Interviewer: The target is a bacterial type II toxin-antitoxin system RelE/ParE family toxin: MNRRRVVFSPEAQADLLDLYEWIADAASPETAMAYIARVEQFISGFEIGAERGGRRDDVRPGLRTIGFERRLTIAFVVGEDVTILRVFYGGRNWEGALGSH

The starting nanobody, numbered sequentially along its chain, is: QVQLVESGGGLVQAGDSLRLACAASGIRGIKLNFGWFRQAPGKEREYIARISWSDGSEYYADSVKGRYTISRDNAKNTAYLQMNSLKPEDTANYYCAATLLWPLGEDESNYFYWGQGTQVTVSS

Predicted complex (target, then binder):
């Protein structure tokens, strides 16, 4: 019913490429691709069930965040489209990064 | 880093065939999903075909379905667009695009990397 297009900000695209390169260096390109594929699979579900995760309007109006495998924080907003704003790794200070926009 | 270069465009007559290639470099083992777009003079860019790396699934716009075939060579990180039964309406600048992510639709915004385009001109 509520099918939405998922779009990635330029910053989220860069975050995913940085994540790929980090894993490829730390382990292998094969491991990196496998992880990115799982992230893609997870995000693809937002087309049908985008109103998920925790609301963080205190950080940025309309912001939602959701964790993936206790390693990533995916920051997004839901409107006509689902816009993936950022993909943060680990304990990075994502609140500071998003609050400045 | 990742660069896409299209080739194979040119001037042909209606009814002819052409094969476009899109070579990806700077990849470091990244597996790419490839898409082809085209833009005729004065028109919006049109999404025409896609092939995924994971299962080889293909998509074609109705305007080219049955006449165009997308394929790929994973060893060369190259995508191909075989264009048959060309019409003057197929005249356009053809762009290769690629993405790490599974294409979730026919939207340009899901493609991270873009080539500079190759011109195809079909005369009657």

Designer: Every structure and binding effect we discuss is a computational prediction, not a measurement.

Interviewer: D107→I in the binder: good idea or bad idea for binding?

Designer: Good idea: predicted affinity rises sharply. This CDR3 residue trades a salt bridge with target R5 for packing against it. Binder L100, P103 and L104 gain contacts with target L17, E40 and F8 respectively, while CDR1 loses backbone hydrogen bonds to target Y20. A better-seated CDR3 may outweigh those losses. This candidate becomes the parent sequence.

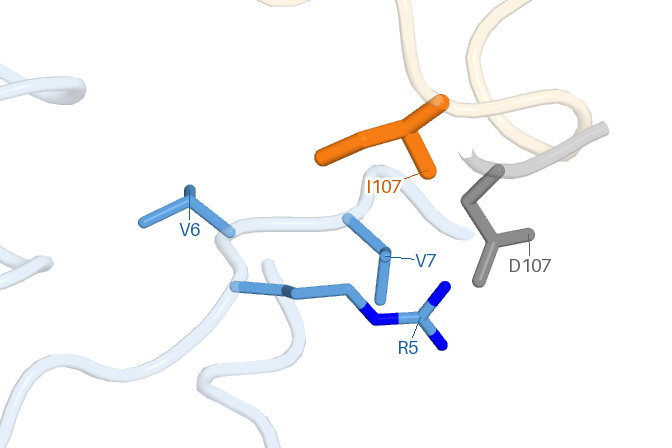
D107→I beside target R5, V6 and V7, with the old side chain gray, the new one orange and target residues blue. In every panel, a dashed line is a polar contact in that particular model; some don't hold up in repeat predictions, and the text doesn't count them.

Interviewer: How does binding shift, if at all, with L101→T, P103→G and L104→R?

Designer: It is predicted to shift far downward. Threonine at 101 keeps target F8 but loses E40, as does glycine at 103 lose its E40 contact. Arginine at 104 leaves target V6, F8, E40 and S44 for R5 and E47. Lost hydrophobic packing is a likely cause, though the mutations can't be separated.

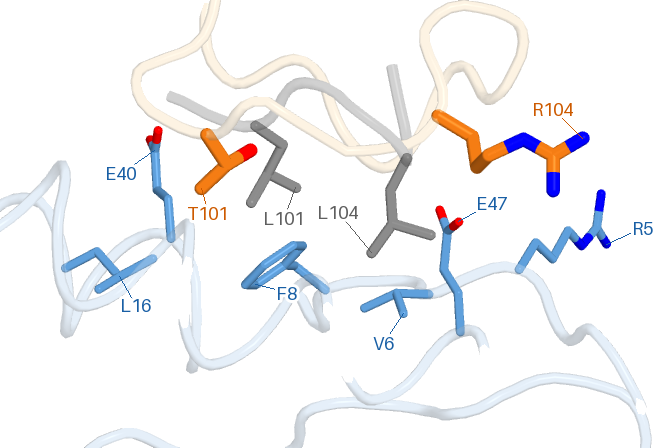
L104→R and L101→T near target R5, V6, F8, E40 and E47, with the old binder laid onto the new pose.

Interviewer: After L101→T and L104→T, does binding go down?

Designer: Yes, predicted binding goes down a long way. Position 101 again loses target E40. Threonine at 104 hydrogen-bonds to the target's V6 backbone, but gives up leucine's broad packing and backbone bond to E40. Even with binder P103 retained, small polar groups seem poor substitutes for this leucine pair.

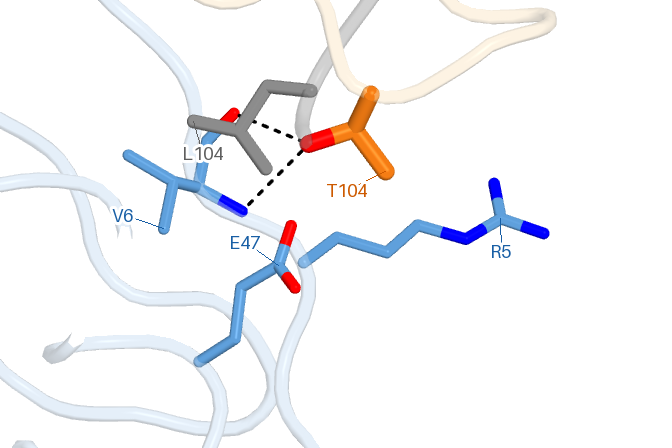
L104→T near target R5, V6 and E47, with the old binder laid onto the new pose.

Interviewer: Do W53→R and P103→L make this a weaker binder?

Designer: No, a stronger one in the predictions. In CDR2, arginine reaches target M33, where tryptophan had no lasting contact in the parent sequence. Leucine at 103 extends the packing from target E40 to Q41 and S44 and adds a backbone hydrogen bond to E40, plausibly because it has the backbone NH that proline lacks. Both mutations carry forward.

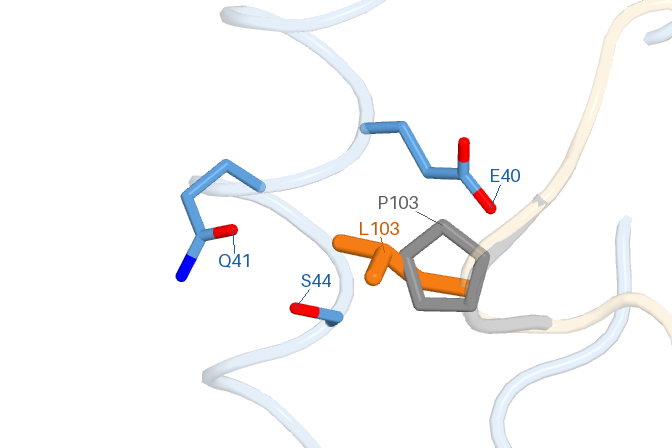
P103→L beside target E40, Q41 and S44.

Interviewer: Does binding rise after I30→D, L100→A and L101→G?

Designer: No, it is predicted to fall steeply. In the parent sequence, I30 meets target Y20 and E21, L100 covers target L16, L17 and Y20, and L101 meets target F8 and E40. The candidate can't be placed reliably, so its contacts are unknown, but stripping away so much nonpolar surface probably undermines the interface.

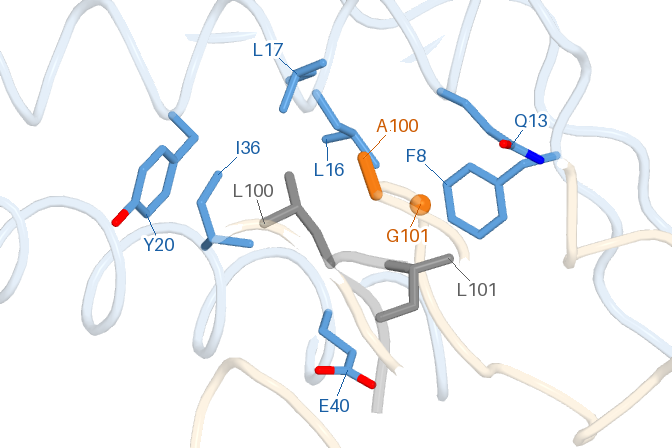
L100→A and L101→G with target F8, L16, L17, Y20 and E40.

Interviewer: What is the impact of S54→G and L100→F on binding strength?

Designer: Computed strength decreases greatly. Position 54 has no stable contact either way. Phenylalanine at 100 keeps target L16 and L17 but exchanges Y20 for I36, and binder F112 loses target L17. The ring may be too bulky here, although glycine could also loosen CDR2.

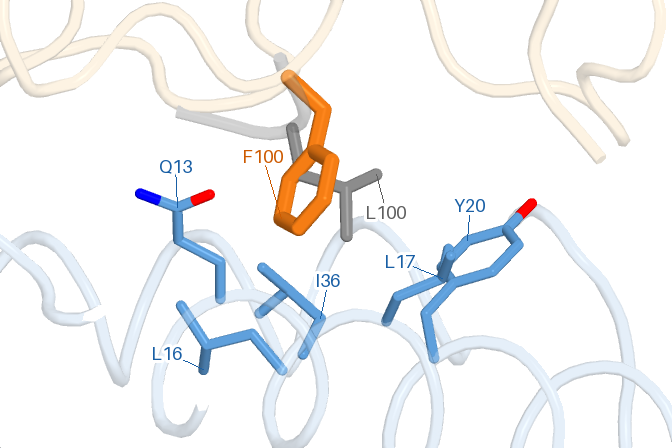
L100→F among target L16, L17, Y20 and I36.

Interviewer: R28→T, S109→E and F112→L: good idea or bad?

Designer: Good idea: modelled affinity rises. Glutamate at 109 keeps serine's contacts with target V7 and Q13 and adds a salt bridge to R5. Leucine at 112 stays against target Q13, gains a backbone hydrogen bond to it, and swaps L17 for P10. Either could help, while position 28 remains off the interface. All three mutations join the parent sequence.

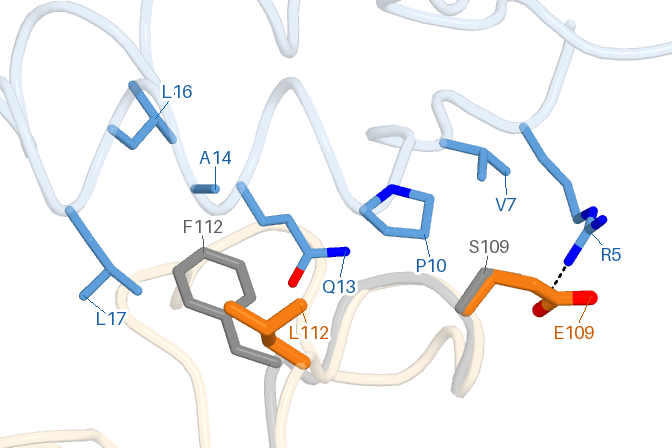
F112→L and S109→E with target R5, V7, P10, Q13 and L17.

Interviewer: Does binding shift with I30→S, F34→M and W102→L?

Designer: It doesn't shift appreciably in the predictions. Serine at 30 loses target Y20, but binder K31 picks up Y20 and a salt bridge to target E21, perhaps compensating. Position 34 stays out of contact. Position 102 bonds to target E40 through its backbone, which leucine does too. The parent sequence stays.

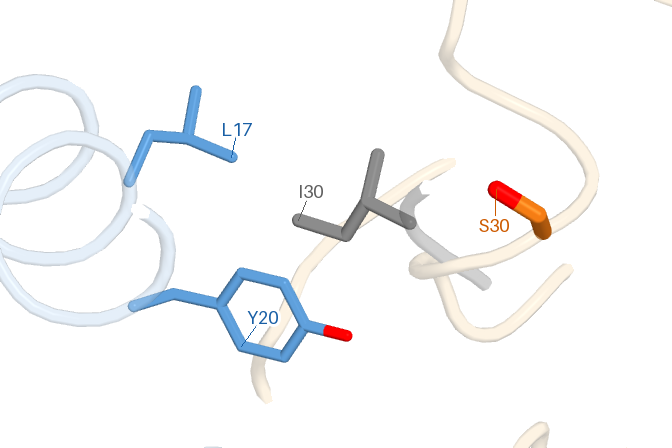
I30→S near target L17 and Y20.

Interviewer: After L101→D, Y111→F and Y113→S, does binding go down?

Designer: Yes, predicted binding drops heavily, and no trustworthy pose emerges. Binder L101 normally lies against target F8, L16 and E40, so aspartate would bring a negative charge beside nonpolar groups and another acid. Binder Y113's contact with target L17 may also be missed, whereas Y111 only grazes target Q13.

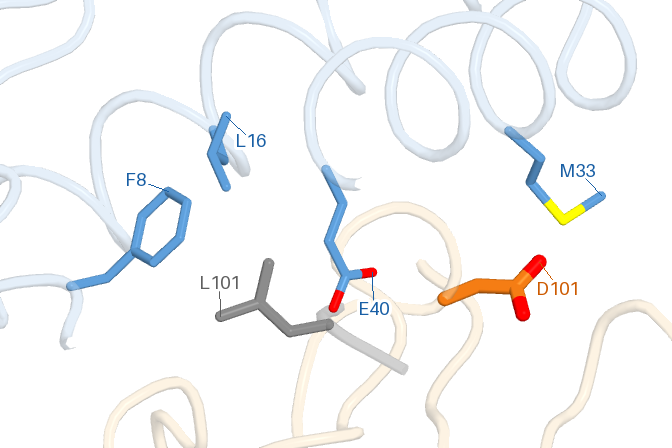
L101→D near target F8, L16 and E40, with the candidate laid onto the earlier design's pose.

Interviewer: Do L101→I and L112→E make it a weaker binder?

Designer: Yes, it is predicted to be weaker. Isoleucine at 101 keeps target F8 but trades L16 and E40 for Q13, and binder L104 loses target F8. Glutamate at 112 holds target Q13 but loses P10. Leucine's shape may matter at 101, though the new charge at 112 could share the blame.

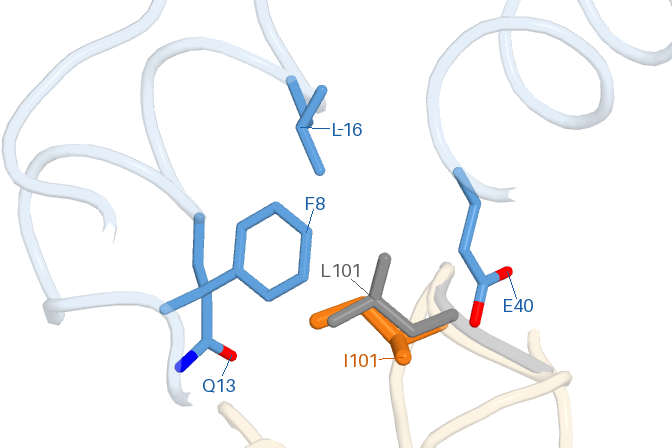
L101→I with target F8, Q13, L16 and E40.

Interviewer: Does binding rise after G29→S, L101→I and N110→T?

Designer: No, computed binding falls a long way, and the binder sits differently. Residue 101 moves to target Y20, M33 and I36. Binder N110 had hydrogen-bonded to the backbone of target strand residues V6 and F8, whereas threonine rests on Y20. Position 29 loses only a faint touch on target Y20. Disturbing 101 and 110 together may release CDR3 from the strand.

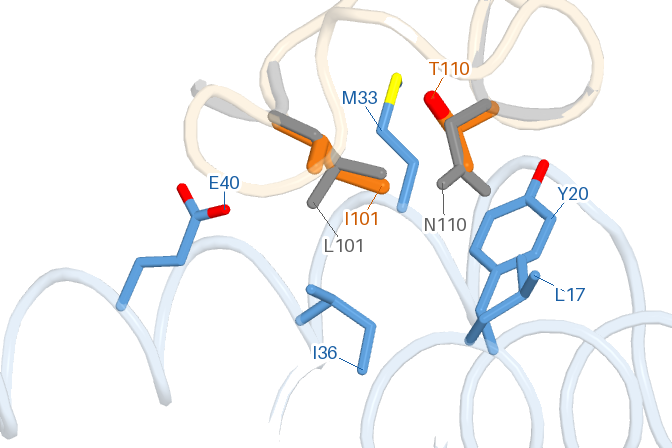
L101→I and N110→T near target Y20, M33 and I36, with the old binder laid onto the new pose.

Interviewer: What impact does R53→I have?

Designer: Predicted binding strength is essentially unaffected. Isoleucine only brushes target M33, while binder K31 gains contacts with target P29 and M33. Arginine therefore looks dispensable, though it remains in the parent sequence.

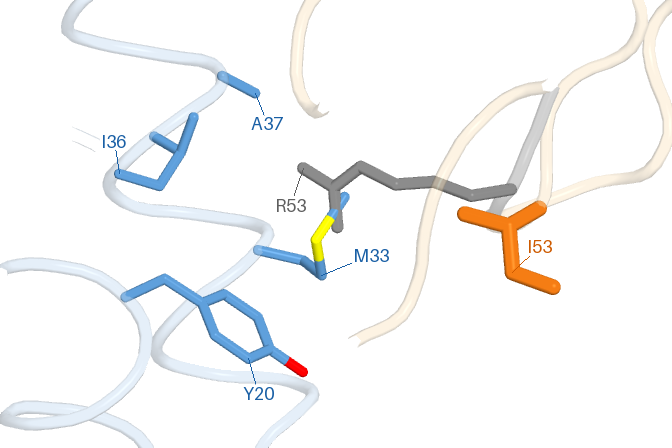
R53→I near target Y20, M33, I36 and A37.

Interviewer: T99→G with Y113→F: good idea or bad?

Designer: Neither, really. Modelled binding holds steady. Position 99 loses a marginal contact with target Q13, which binder L101 now touches. Phenylalanine at 113 rests on target L17 as tyrosine does, suggesting the hydroxyl adds little. Neither mutation is kept.

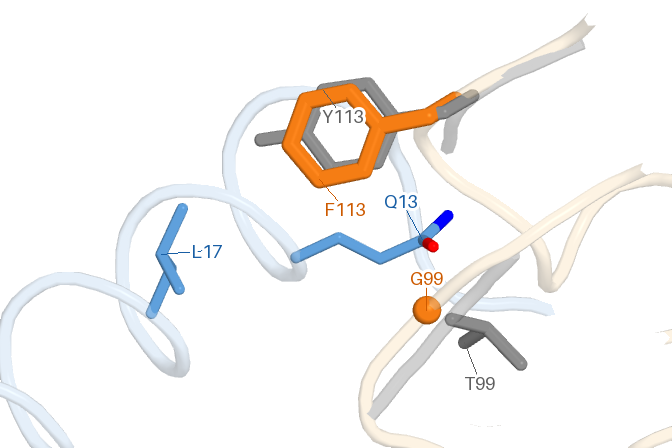
Y113→F and T99→G beside target Q13 and L17.

Interviewer: How does binding shift, if at all, with L103→Y and L104→N?

Designer: It shifts far downward in the predictions. Tyrosine keeps the backbone bond to target E40 and reaches V6, S44 and E47. Asparagine, however, replaces all of binder L104's contacts with hydrogen bonding to the target's V6 backbone, and binder E109 loses its salt bridge to target R5. The new contacts apparently can't make up for leucine's packing.

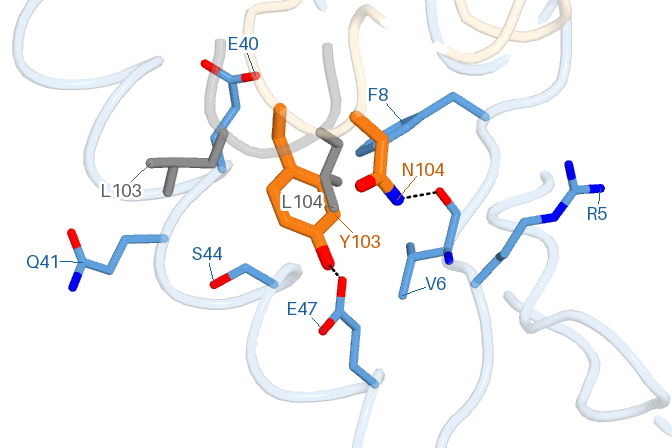
L103→Y and L104→N with target R5, V6, F8, E40, S44 and E47.

Interviewer: After I30→F, R53→G and L100→V, does binding go down?

Designer: No, it is predicted to stay level. Phenylalanine at 30 keeps target Y20 and adds L17, while glycine at 53 loses target M33. Valine at 100 retains target L16 and L17 and adds I36, so a smaller aliphatic residue seems acceptable in this combination. The parent sequence is unchanged.

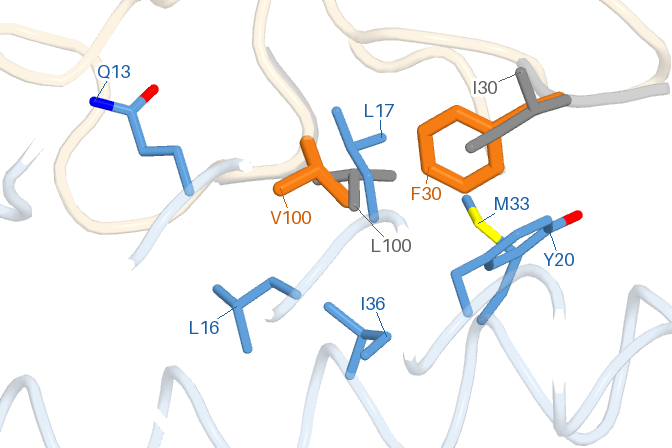
L100→V and I30→F with target L16, L17, Y20 and I36.

Interviewer: Do I30→L and L100→F make it a weaker binder?

Designer: Yes, weaker by prediction. Leucine at 30 preserves the contact with target Y20. Phenylalanine at 100 leaves target L16 for Y20 and M33, while binder L112 loses target P10 and binder Y113 loses target L17. As in the earlier F100 candidate, the ring may displace its neighbours.

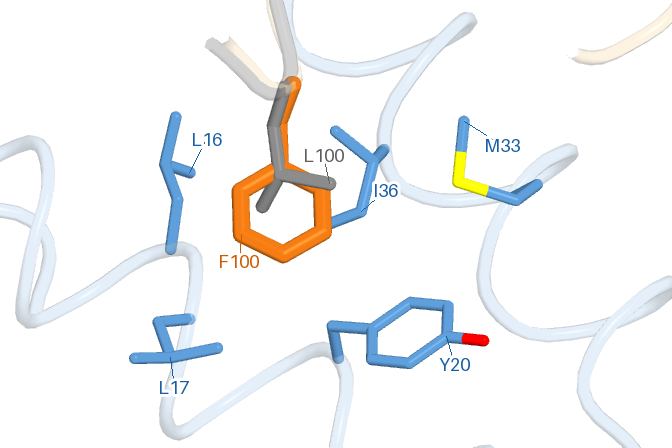
L100→F among target L16, L17, Y20 and M33.

Interviewer: Does binding rise after I30→M, L104→R and Y111→S?

Designer: No, expected binding falls sharply, and the pose is too uncertain to read contacts from. In the parent sequence, I30 meets target Y20 and Y111 skims target Q13, while L104 nestles among target V6, F8, E40 and S44. A long, charged residue at 104 is my main suspect, since every candidate replacing that leucine fares badly, though always alongside other mutations.

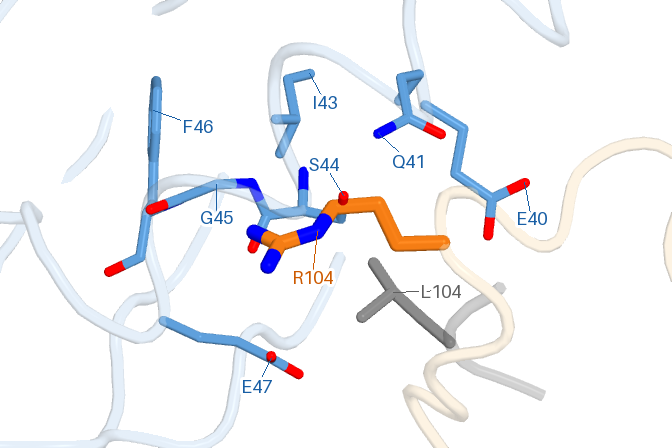
L104→R near target E40, S44 and E47, with the candidate laid onto the earlier design's pose.

Interviewer: Which design comes out best overall?

Designer: The one carrying R28→T, W53→R, P103→L, D107→I, S109→E and F112→L, predicted to bind far better than the start, with a confidently modelled interface: QVQLVESGGGLVQAGDSLRLACAASGITGIKLNFGWFRQAPGKEREYIARISRSDGSEYYADSVKGRYTISRDNAKNTAYLQMNSLKPEDTANYYCAATLLWLLGEIEENYLYWGQGTQVTVSS

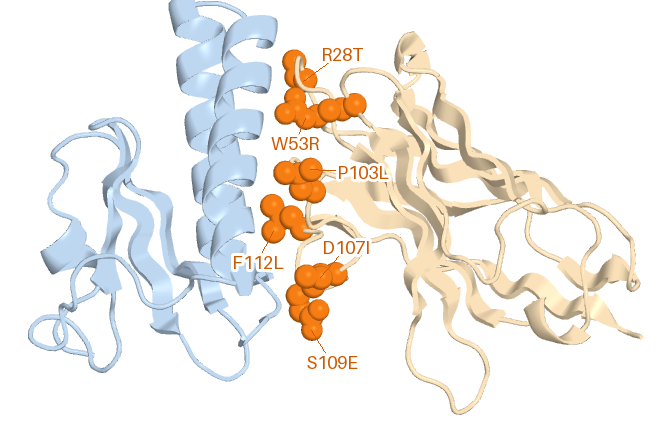
The whole final complex, with the target pale blue, the binder pale orange and side chains that differ from the start as orange spheres.

Interviewer: What does this target want from a binder?

Designer: The predictions favor a largely hydrophobic CDR3 spanning the target's strand and helices. They prefer leucine at 101, against target F8, L16 and E40, and at 104, against target V6, F8, E40 and S44. Position 100 suits leucine or perhaps valine over target L16 and L17, and isoleucine beats aspartate at 107. The best design also has leucines at 103 and 112 and an aromatic ring at 113.

Polar contacts appear to hold that loop in register: the binder's backbone at 102 to 104 bonds to target E40, binder N110 bonds to the target's strand, and binder E109 pairs with target R5. Side chains at binder 30, 53 and 102 look more forgiving. Judging from combined mutations, the predictions favor avoiding polar or charged residues at 101 and 104, glycine or isoleucine at 101, and phenylalanine at 100.